Researcher: The binder covers a surface of strands and loops on fibroblast growth factor 1 from Tenebrionidae, with acidic, greasy and basic patches.

The target is MHGNAEWHGNQMQLYSETRYNLTIRGNGEVLGTQDSADSDSKLELTSAGDVSIVRIRGLESQLYLCFDPEGNLYGEADPDAEATVFEEHFQGSYTGFRSKAYPDWYVGIKKSGLAKNGKRTRWGQKAVKFLPRKRNFCS

The starting minibinder is QRELERRLAELNRRLEEARDRVRAAKKTATDPASERTVRELVVVYVGLRREVMAQREIVIEAIERQ

Co-folded model of the target and the binder:
């Protein structure tokens, strides 16, 4: 009972230290954008059963941020897929998102704007550091 | 800007502490009183999360002015 109201969804953009907002495109591609109005960068973080445990959904695409077994980030339609669950981690003023299914992998956007393969991530890298920006998305 | 980032980092540490208190309390919650304690700790966590989000906006605005 008591765990059911631990955390409620928040609409936000995930702004990387590499200076991109994370996007989940309708075709399932995950990458960074420098267009602050990009509709695919409008995300909702929802509780996945505990405080600081989240799923990340593109509001426009309705896809969930997910890792495949090869370490690629992609947009997943099934919200119950195991690799859609992340834990929020903090280092200084930044937030990172660690995969629960693949605990050595972090969500990352490279300086190029491309998603970083999870197998190439480690905590402390610039690419895996985000400032979640609370936004009030109006249509 | 260093001061704004230090404040955000401190708020993040407090948020982690609050998370850990919620998780610990949930492990031992077996009756209505202990369940009330969990709910109270979740309220504290949610309040800190709002403070963190507000401070993030200040930090981002400072970064964008550079």
């Amino acid at each position: 009972m008591h765990g059911n109201a631990e955390w409620h969804g928040n609409q936000m953009q995930l702004y990387s230290e590499t200076r991109y907002n994370l996007t989940i495109r309708g075709n399932g591609e995950v990458l960074g954008t420098q267009d602050s109005a990009d509709s695919d960068s409008k995300l909702e973080l929802t509780s996945a059963g505990d405080v600081s445990i989240v799923r990340i959904r593109g509001l426009e695409s309705q896809l969930y941020l997910c890792f495949d077994p090869e370490g690629n980030l992609y947009g997943e339609a099934d919200p119950d897929a195991e690799a859609t669950v992340f834990e929020e981690h903090f280092q200084g003023s930044y937030t990172g998102f660690r995969s629960k299914a693949y605990p050595d992998w972090y969500v990352g956007i490279k300086k190029s704007g491309l998603a970083k393969n999870g197998k190439r991530t480690r905590w402390g890298q610039k690419a895996v550091k985000f400032l979640p920006r609370k936004r009030n998305f109006c249509s | 800007q260093r001061e704004l980032e230090r404040r955000l980092a401190e708020l993040n540490r407090r948020l982690e502490e609050a998370r850990d208190r919620v998780r610990a309390a949930k492990k031992t919650a077996t009756d209505p009183a202990s369940e009330r304690t969990v709910r109270e700790l979740v309220v504290v966590y949610v309040g800190l999360r709002r403070e963190v989000m507000a401070q993030r906006e200040i930090v981002i605005e400072a970064i964008e002015r550079q």

How do they meet?

Modeller: The binder's first helix lies along target Phe90, Gly92 and Ser93 and reaches Asp50 and Val51. Its second runs from target Val51 past Glu88 to the stretch from Leu131 to Lys134. Every structure and binding effect here is computed, not measured.

Researcher: Is binding increased, decreased or unchanged with p.Ala9His + p.Ile60Asp?

Modeller: Decreased, the prediction says. Binder Ala9 rests on target Gly92, but histidine finds no steady partner. Asp60 trades isoleucine's packing on target Leu131 and Arg133 for a salt bridge to Arg135. The binder shifts and loosens at target Phe90, so the new bridge apparently cannot replace the close fit.

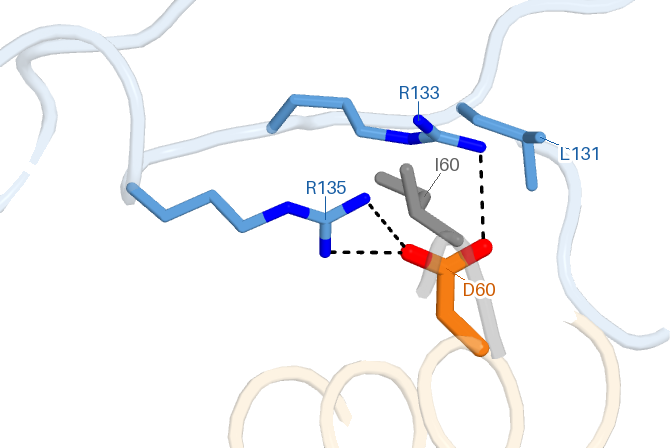
The site of p.Ile60Asp, old side chain gray and new orange, with target Leu131, Arg133 and Arg135 in blue. Here and below, any dashes link polar atoms that lie close in one sampled model; the text counts only contacts that most of the models share.

Researcher: If we make p.Arg56Glu + p.Glu57Gln, do we lose affinity?

Modeller: No, we are predicted to gain it. Binder position 56 loses its hydrogen bond to target Thr95 but stays against Pro132. Where Glu57 only grazes the target, Gln57 packs on Arg133 and Lys134 and bonds to the backbone of Pro132 and Lys134. Its amide can donate hydrogen bonds, which may help, though neither mutation is isolated. This becomes the working design.

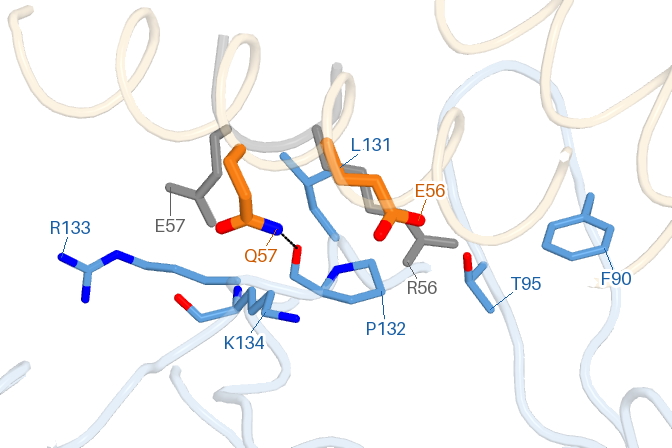
p.Arg56Glu + p.Glu57Gln beside target Thr95, Pro132, Arg133 and Lys134.

Researcher: Weaker or stronger: the binder with p.Val22Ala + p.Tyr45Phe?

Modeller: Much weaker, as modelled. Both binder residues cover target Val51. Alanine hardly reaches it, while phenylalanine keeps the packing but lacks the hydroxyl that bonds to target Ser52. Binder Gln57 also loses contacts. Thinner cover and lost hydrogen bonding could both contribute.

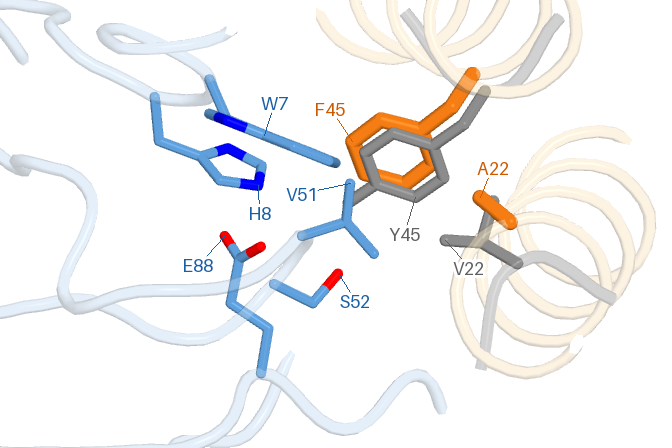
p.Val22Ala + p.Tyr45Phe near target Val51, Ser52 and Glu88.

Researcher: Does p.Met53Leu + p.Gln57Glu improve recognition of the target?

Modeller: No, predicted recognition worsens. Binder position 53 only brushes the target with either side chain. Glu57 gains a salt bridge to target Arg133 but gives up the backbone hydrogen bonds, suggesting that the amide suits this spot better than a charge.

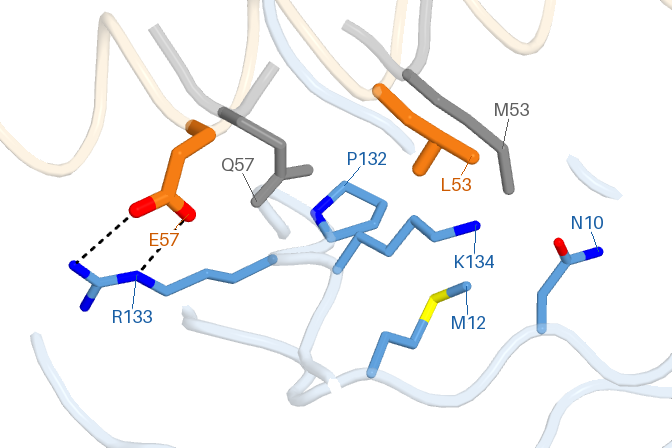
p.Met53Leu + p.Gln57Glu with target Met12, Pro132, Arg133 and Lys134.

Researcher: Say whether p.Glu5Arg raises binding.

Modeller: It does, in the prediction. Glu5, early in the binder's first helix, scarcely meets target Ser93. Arginine is longer and hydrogen-bonds to both Ser93 and Tyr94, probably securing this end. As the only mutation it earns the credit, and it joins the working design.

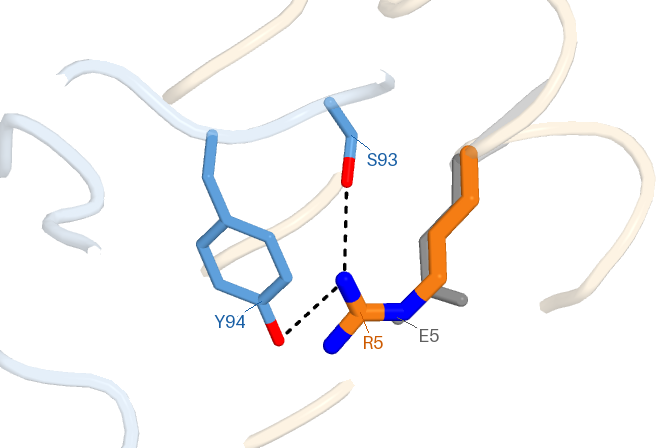
p.Glu5Arg next to target Ser93 and Tyr94.

Researcher: How would you classify the effect of p.Arg50Asp + p.Met53Leu on binding?

Modeller: Essentially unchanged, as computed. Binder position 50 has no steady partner with either charge, and leucine lies against target Lys134 as methionine does. Binder Glu56 gains a bond to target Thr95 while Gln57 loses its backbone bonds, so those are not always decisive. Neither mutation is kept.

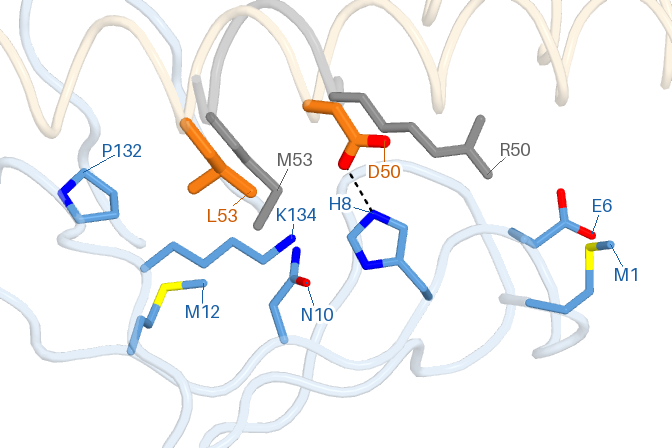
p.Arg50Asp + p.Met53Leu near target Asn10, Met12 and Lys134.

Researcher: Does p.Asp31Ser cost us affinity?

Modeller: No, predicted affinity holds. This residue is in the loop between the binder's helices and makes no lasting target contact in either form. The working design keeps aspartate.

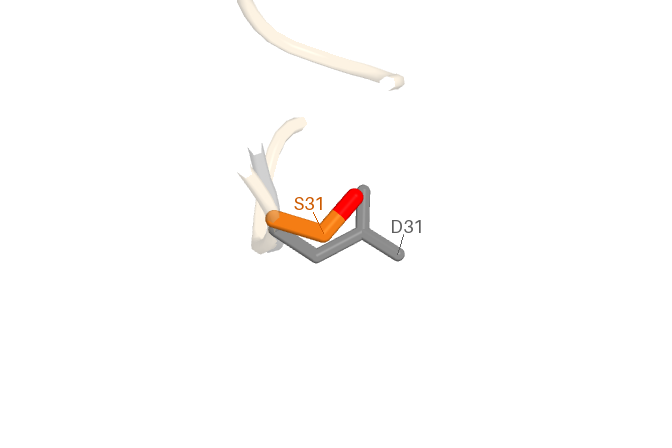
p.Asp31Ser, with no target residue close enough to draw.

Researcher: Is the binder weaker or stronger with p.Arg5Lys + p.Glu64Ser?

Modeller: Neither, by prediction. Lys5 drops the hydrogen bonds to target Ser93 and Tyr94, and Ser64, near the binder's far end, drops the salt bridges to target Arg133 and Arg135. The contacts don't explain why so little changes. The working design stands.

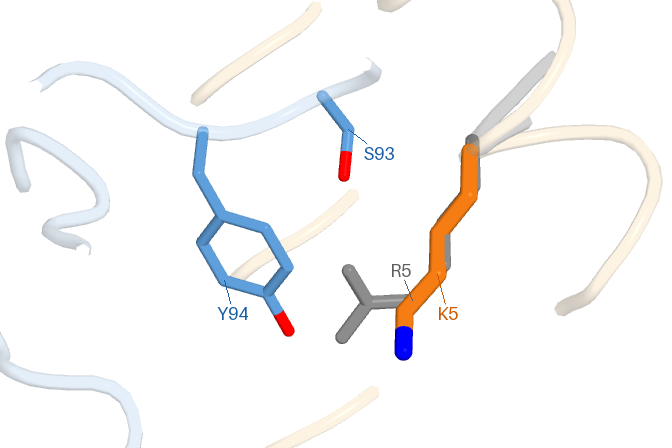
The site of p.Arg5Lys with target Ser93 and Tyr94.

Researcher: Does p.Arg19Thr + p.Val59Tyr confer better recognition?

Modeller: No, modelled recognition declines. Binder Arg19 lies across target Val51 and Ser52; threonine keeps Val51 and hydrogen-bonds to Ser52. Tyr59 packs on target Leu131, which valine only skims. However, binder Arg5 loses target Tyr94 and Ile60 loses target Tyr15, so local gains may disturb the wider fit.

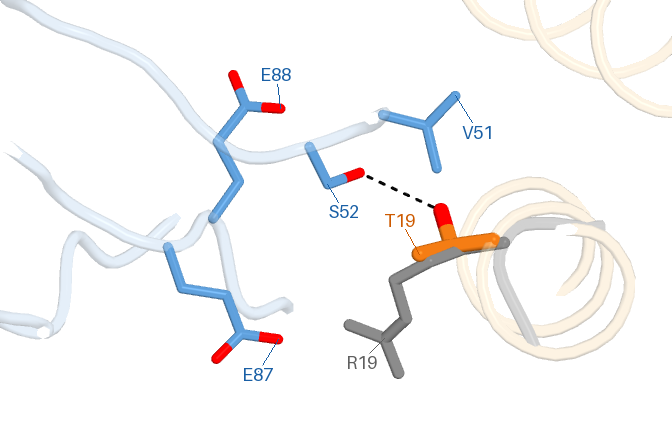
The site of p.Arg19Thr with target Val51, Ser52, Glu87 and Glu88.

Researcher: Tell me whether p.Arg23Lys + p.Glu64Ala raises binding.

Modeller: It doesn't; it lowers predicted binding. Lys23 keeps the salt bridge to target Glu87 but not arginine's hydrogen bonds to Val51 and Ser52, and binder Arg19 slips off Val51. Ala64 loses the bridges to target Arg133 and Arg135. Serine loses those too without evident cost, so they alone are an unlikely explanation.

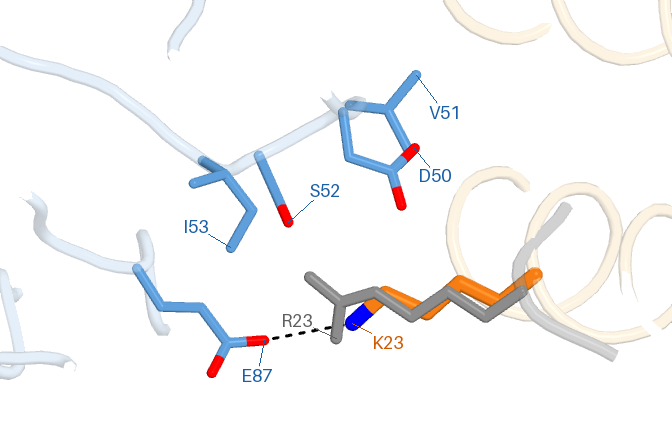
The site of p.Arg23Lys with target Asp50, Val51, Ser52 and Glu87.

Researcher: Increased, decreased or unchanged binding with p.Leu8Ile + p.Ile60Lys?

Modeller: Sharply decreased, in the model. Binder position 8 still packs on target Ser93. Ile60 sits against target Tyr15, Leu131 and Arg133, whereas lysine keeps only Arg133. As with aspartate, a charge seems ill suited to this greasy patch, and this one also faces a like charge.

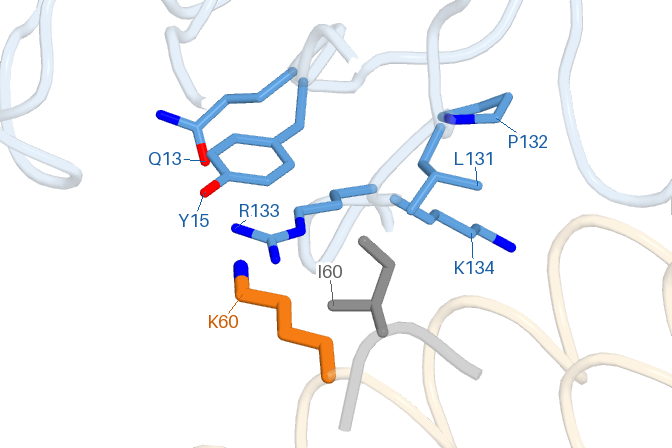
The site of p.Ile60Lys with target Tyr15, Leu131 and Arg133.

Researcher: If we make p.Arg5Gly + p.Lys26Tyr, do we lose affinity?

Modeller: Yes, predicted affinity falls steeply. Gly5 cannot make arginine's bonds to target Ser93 and Tyr94, and Tyr26 forfeits the salt bridge to target Asp50. Both ends of the binder's first helix lose contacts, and glycine may also make it less stable.

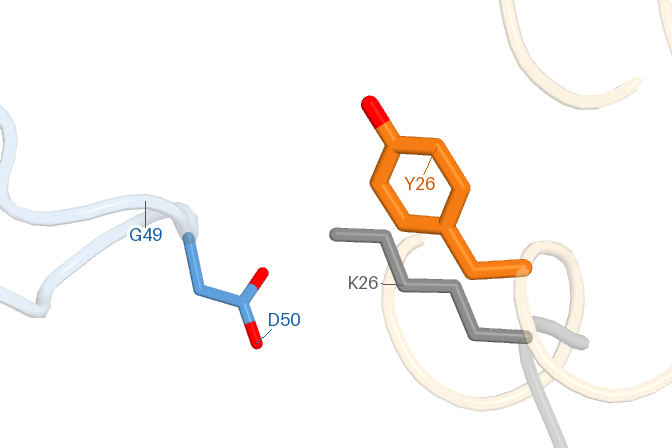
The site of p.Lys26Tyr with target Gly49 and Asp50.

Researcher: Weaker or stronger with p.Arg49Ala + p.Val59Pro?

Modeller: Far weaker by prediction, with no reliable placement of the binder to read contacts from. Alanine cannot form binder Arg49's salt bridge to target Glu88. Val59 hardly meets target Leu131, but proline there could kink the second helix. Either might be responsible.

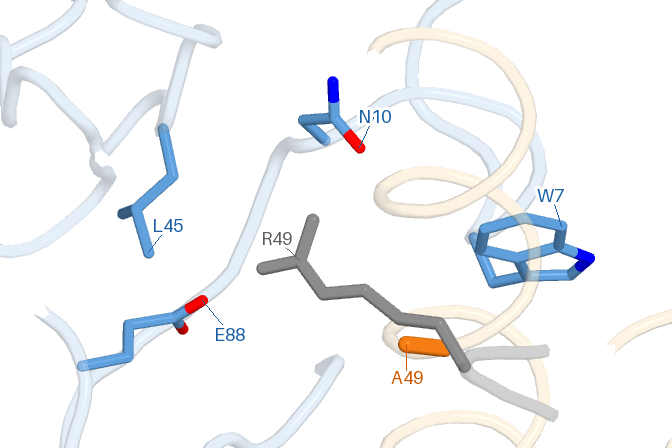
The site of p.Arg49Ala with target Trp7, Asn10, Leu45 and Glu88.

Researcher: Does p.Tyr45Pro + p.Met53Gly improve recognition?

Modeller: No, computed recognition worsens. Pro45 gives up tyrosine's packing on target Val51 and its bond to the Ser52 backbone, while Gly53 leaves target Lys134. Both residues are poor helix formers. New salt bridges from binder Arg19 to target Glu6 and Glu88 apparently don't compensate.

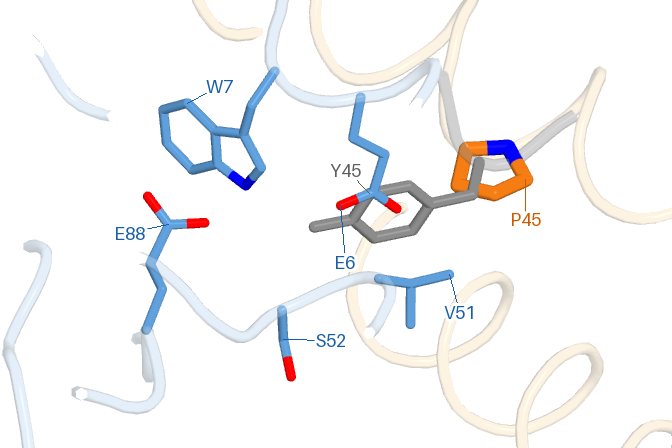
The site of p.Tyr45Pro with target Glu6, Val51, Ser52 and Glu88.

Researcher: Say whether p.Val59Arg + p.Glu64Asp raises binding.

Modeller: It doesn't; binding is expected to drop. Arg59 packs on target Leu131, and the shorter Asp64 bridges to target Arg133 but no longer Arg135. Binder Arg5 loses target Tyr94, and binder Arg19 loses Val51. As with tyrosine, added bulk at 59 may unsettle the fit.

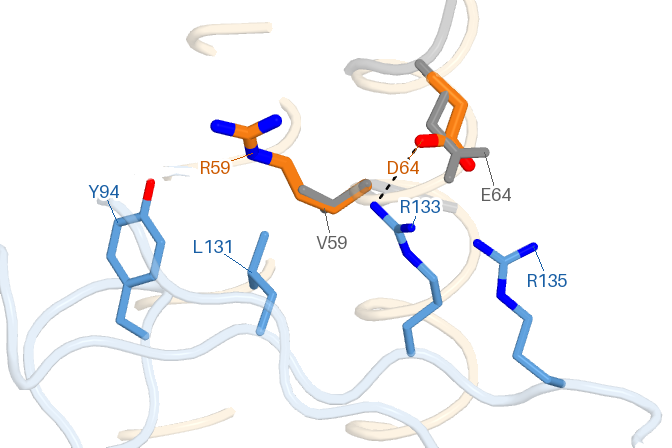
p.Val59Arg + p.Glu64Asp with target Tyr94, Leu131, Arg133 and Arg135.

Researcher: Classify the effect of p.Glu56Gly + p.Ile60Val on binding.

Modeller: Increased, as predicted. Gly56 gives up most of the contact with target Pro132, while Val60 keeps isoleucine's packing on Tyr15, Leu131 and Arg133. Binder Asn12 gains a hydrogen bond to target Ser93, and Tyr45 gains bonds to Val51 and Glu88. Binder Arg23, Lys26 and Gln57 lose some polar contacts. Smaller side chains may let the helices settle differently, but the credit can't be divided. Both enter the working design.

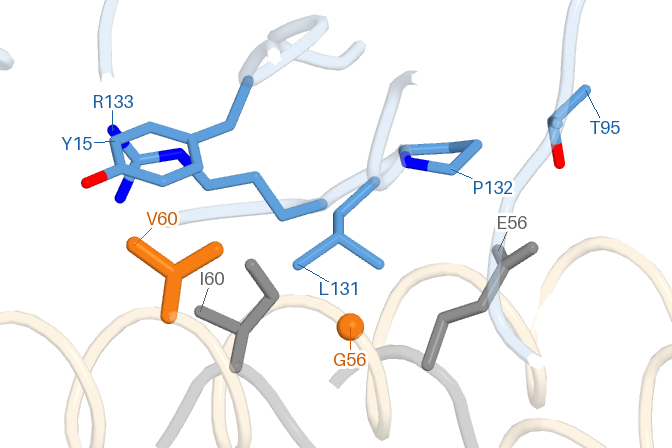
p.Glu56Gly + p.Ile60Val with target Tyr15, Leu131, Pro132 and Arg133.

Researcher: Would p.Val46Asn + p.Met53Leu lose us affinity?

Modeller: No, modelled affinity is about the same. Binder position 46 has no stable contact either way. Leu53 keeps the packing on target Met12 and Lys134 and the main-chain hydrogen bond to Lys134, so either greasy side chain seems to serve. The working design stays as it is.

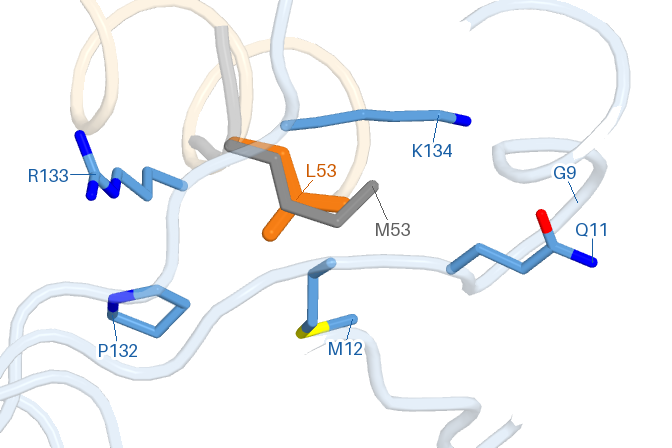
The site of p.Met53Leu with target Met12, Pro132, Arg133 and Lys134.

Researcher: Weaker or stronger: the binder with p.Arg23Ser?

Modeller: Neither, the prediction says. Serine loses the salt bridges to target Asp50 and Glu87, but binder Lys26 picks up Asp50 and Arg49 bonds to the target's Val51 backbone, perhaps compensating. Arg23 stays, though it looks dispensable here.

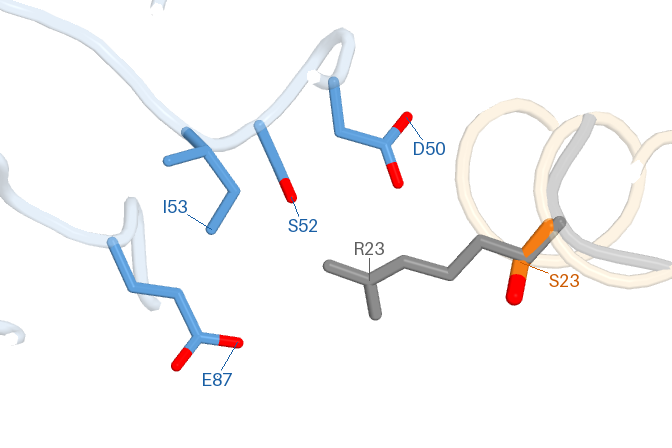
p.Arg23Ser with target Asp50, Ser52 and Glu87.

Researcher: Which design is best overall?

Modeller: The one carrying p.Glu5Arg + p.Arg56Gly + p.Glu57Gln + p.Ile60Val relative to the start. Its predicted binding is far better, and its interface is modelled with confidence.

Its sequence is QRELRRRLAELNRRLEEARDRVRAAKKTATDPASERTVRELVVVYVGLRREVMAQGQIVVEAIERQ

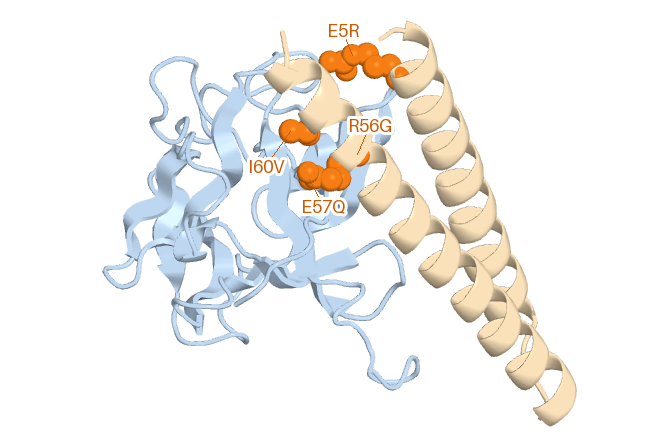
The final complex, target pale blue and binder pale orange, with side chains that differ from the start as orange spheres.

Researcher: What does this target want from a binder?

Modeller: On the first helix, the predictions favor arginine at 5 for target Ser93 and Tyr94, with lysine apparently tolerated. They retain small Ala9 against target Gly92, and Asn12, Leu15 and Glu16 over target Phe90. Target Val51 is covered by binder Arg19, Val22, Val42 and Tyr45, whose hydroxyl adds hydrogen bonding, while Arg49 pairs with target Glu88.

Further along the second helix, they favor methionine or leucine at 53, glutamine at 57 against target Arg133 to Arg135, and compact, greasy valine at 60 for target Tyr15 and Leu131, together with glycine at 56. Binder positions 31, 46 and 50 appear tolerant, and the salt bridges from 23 and 64 look optional.

Since most evidence comes from paired mutations, the cautions are inferences: the predictions disfavor a charge at 60, bulk at 59, proline in the second helix and thinning the cover over target Val51. A new salt bridge is no assurance of better predicted binding when it displaces close packing or hydrogen bonds.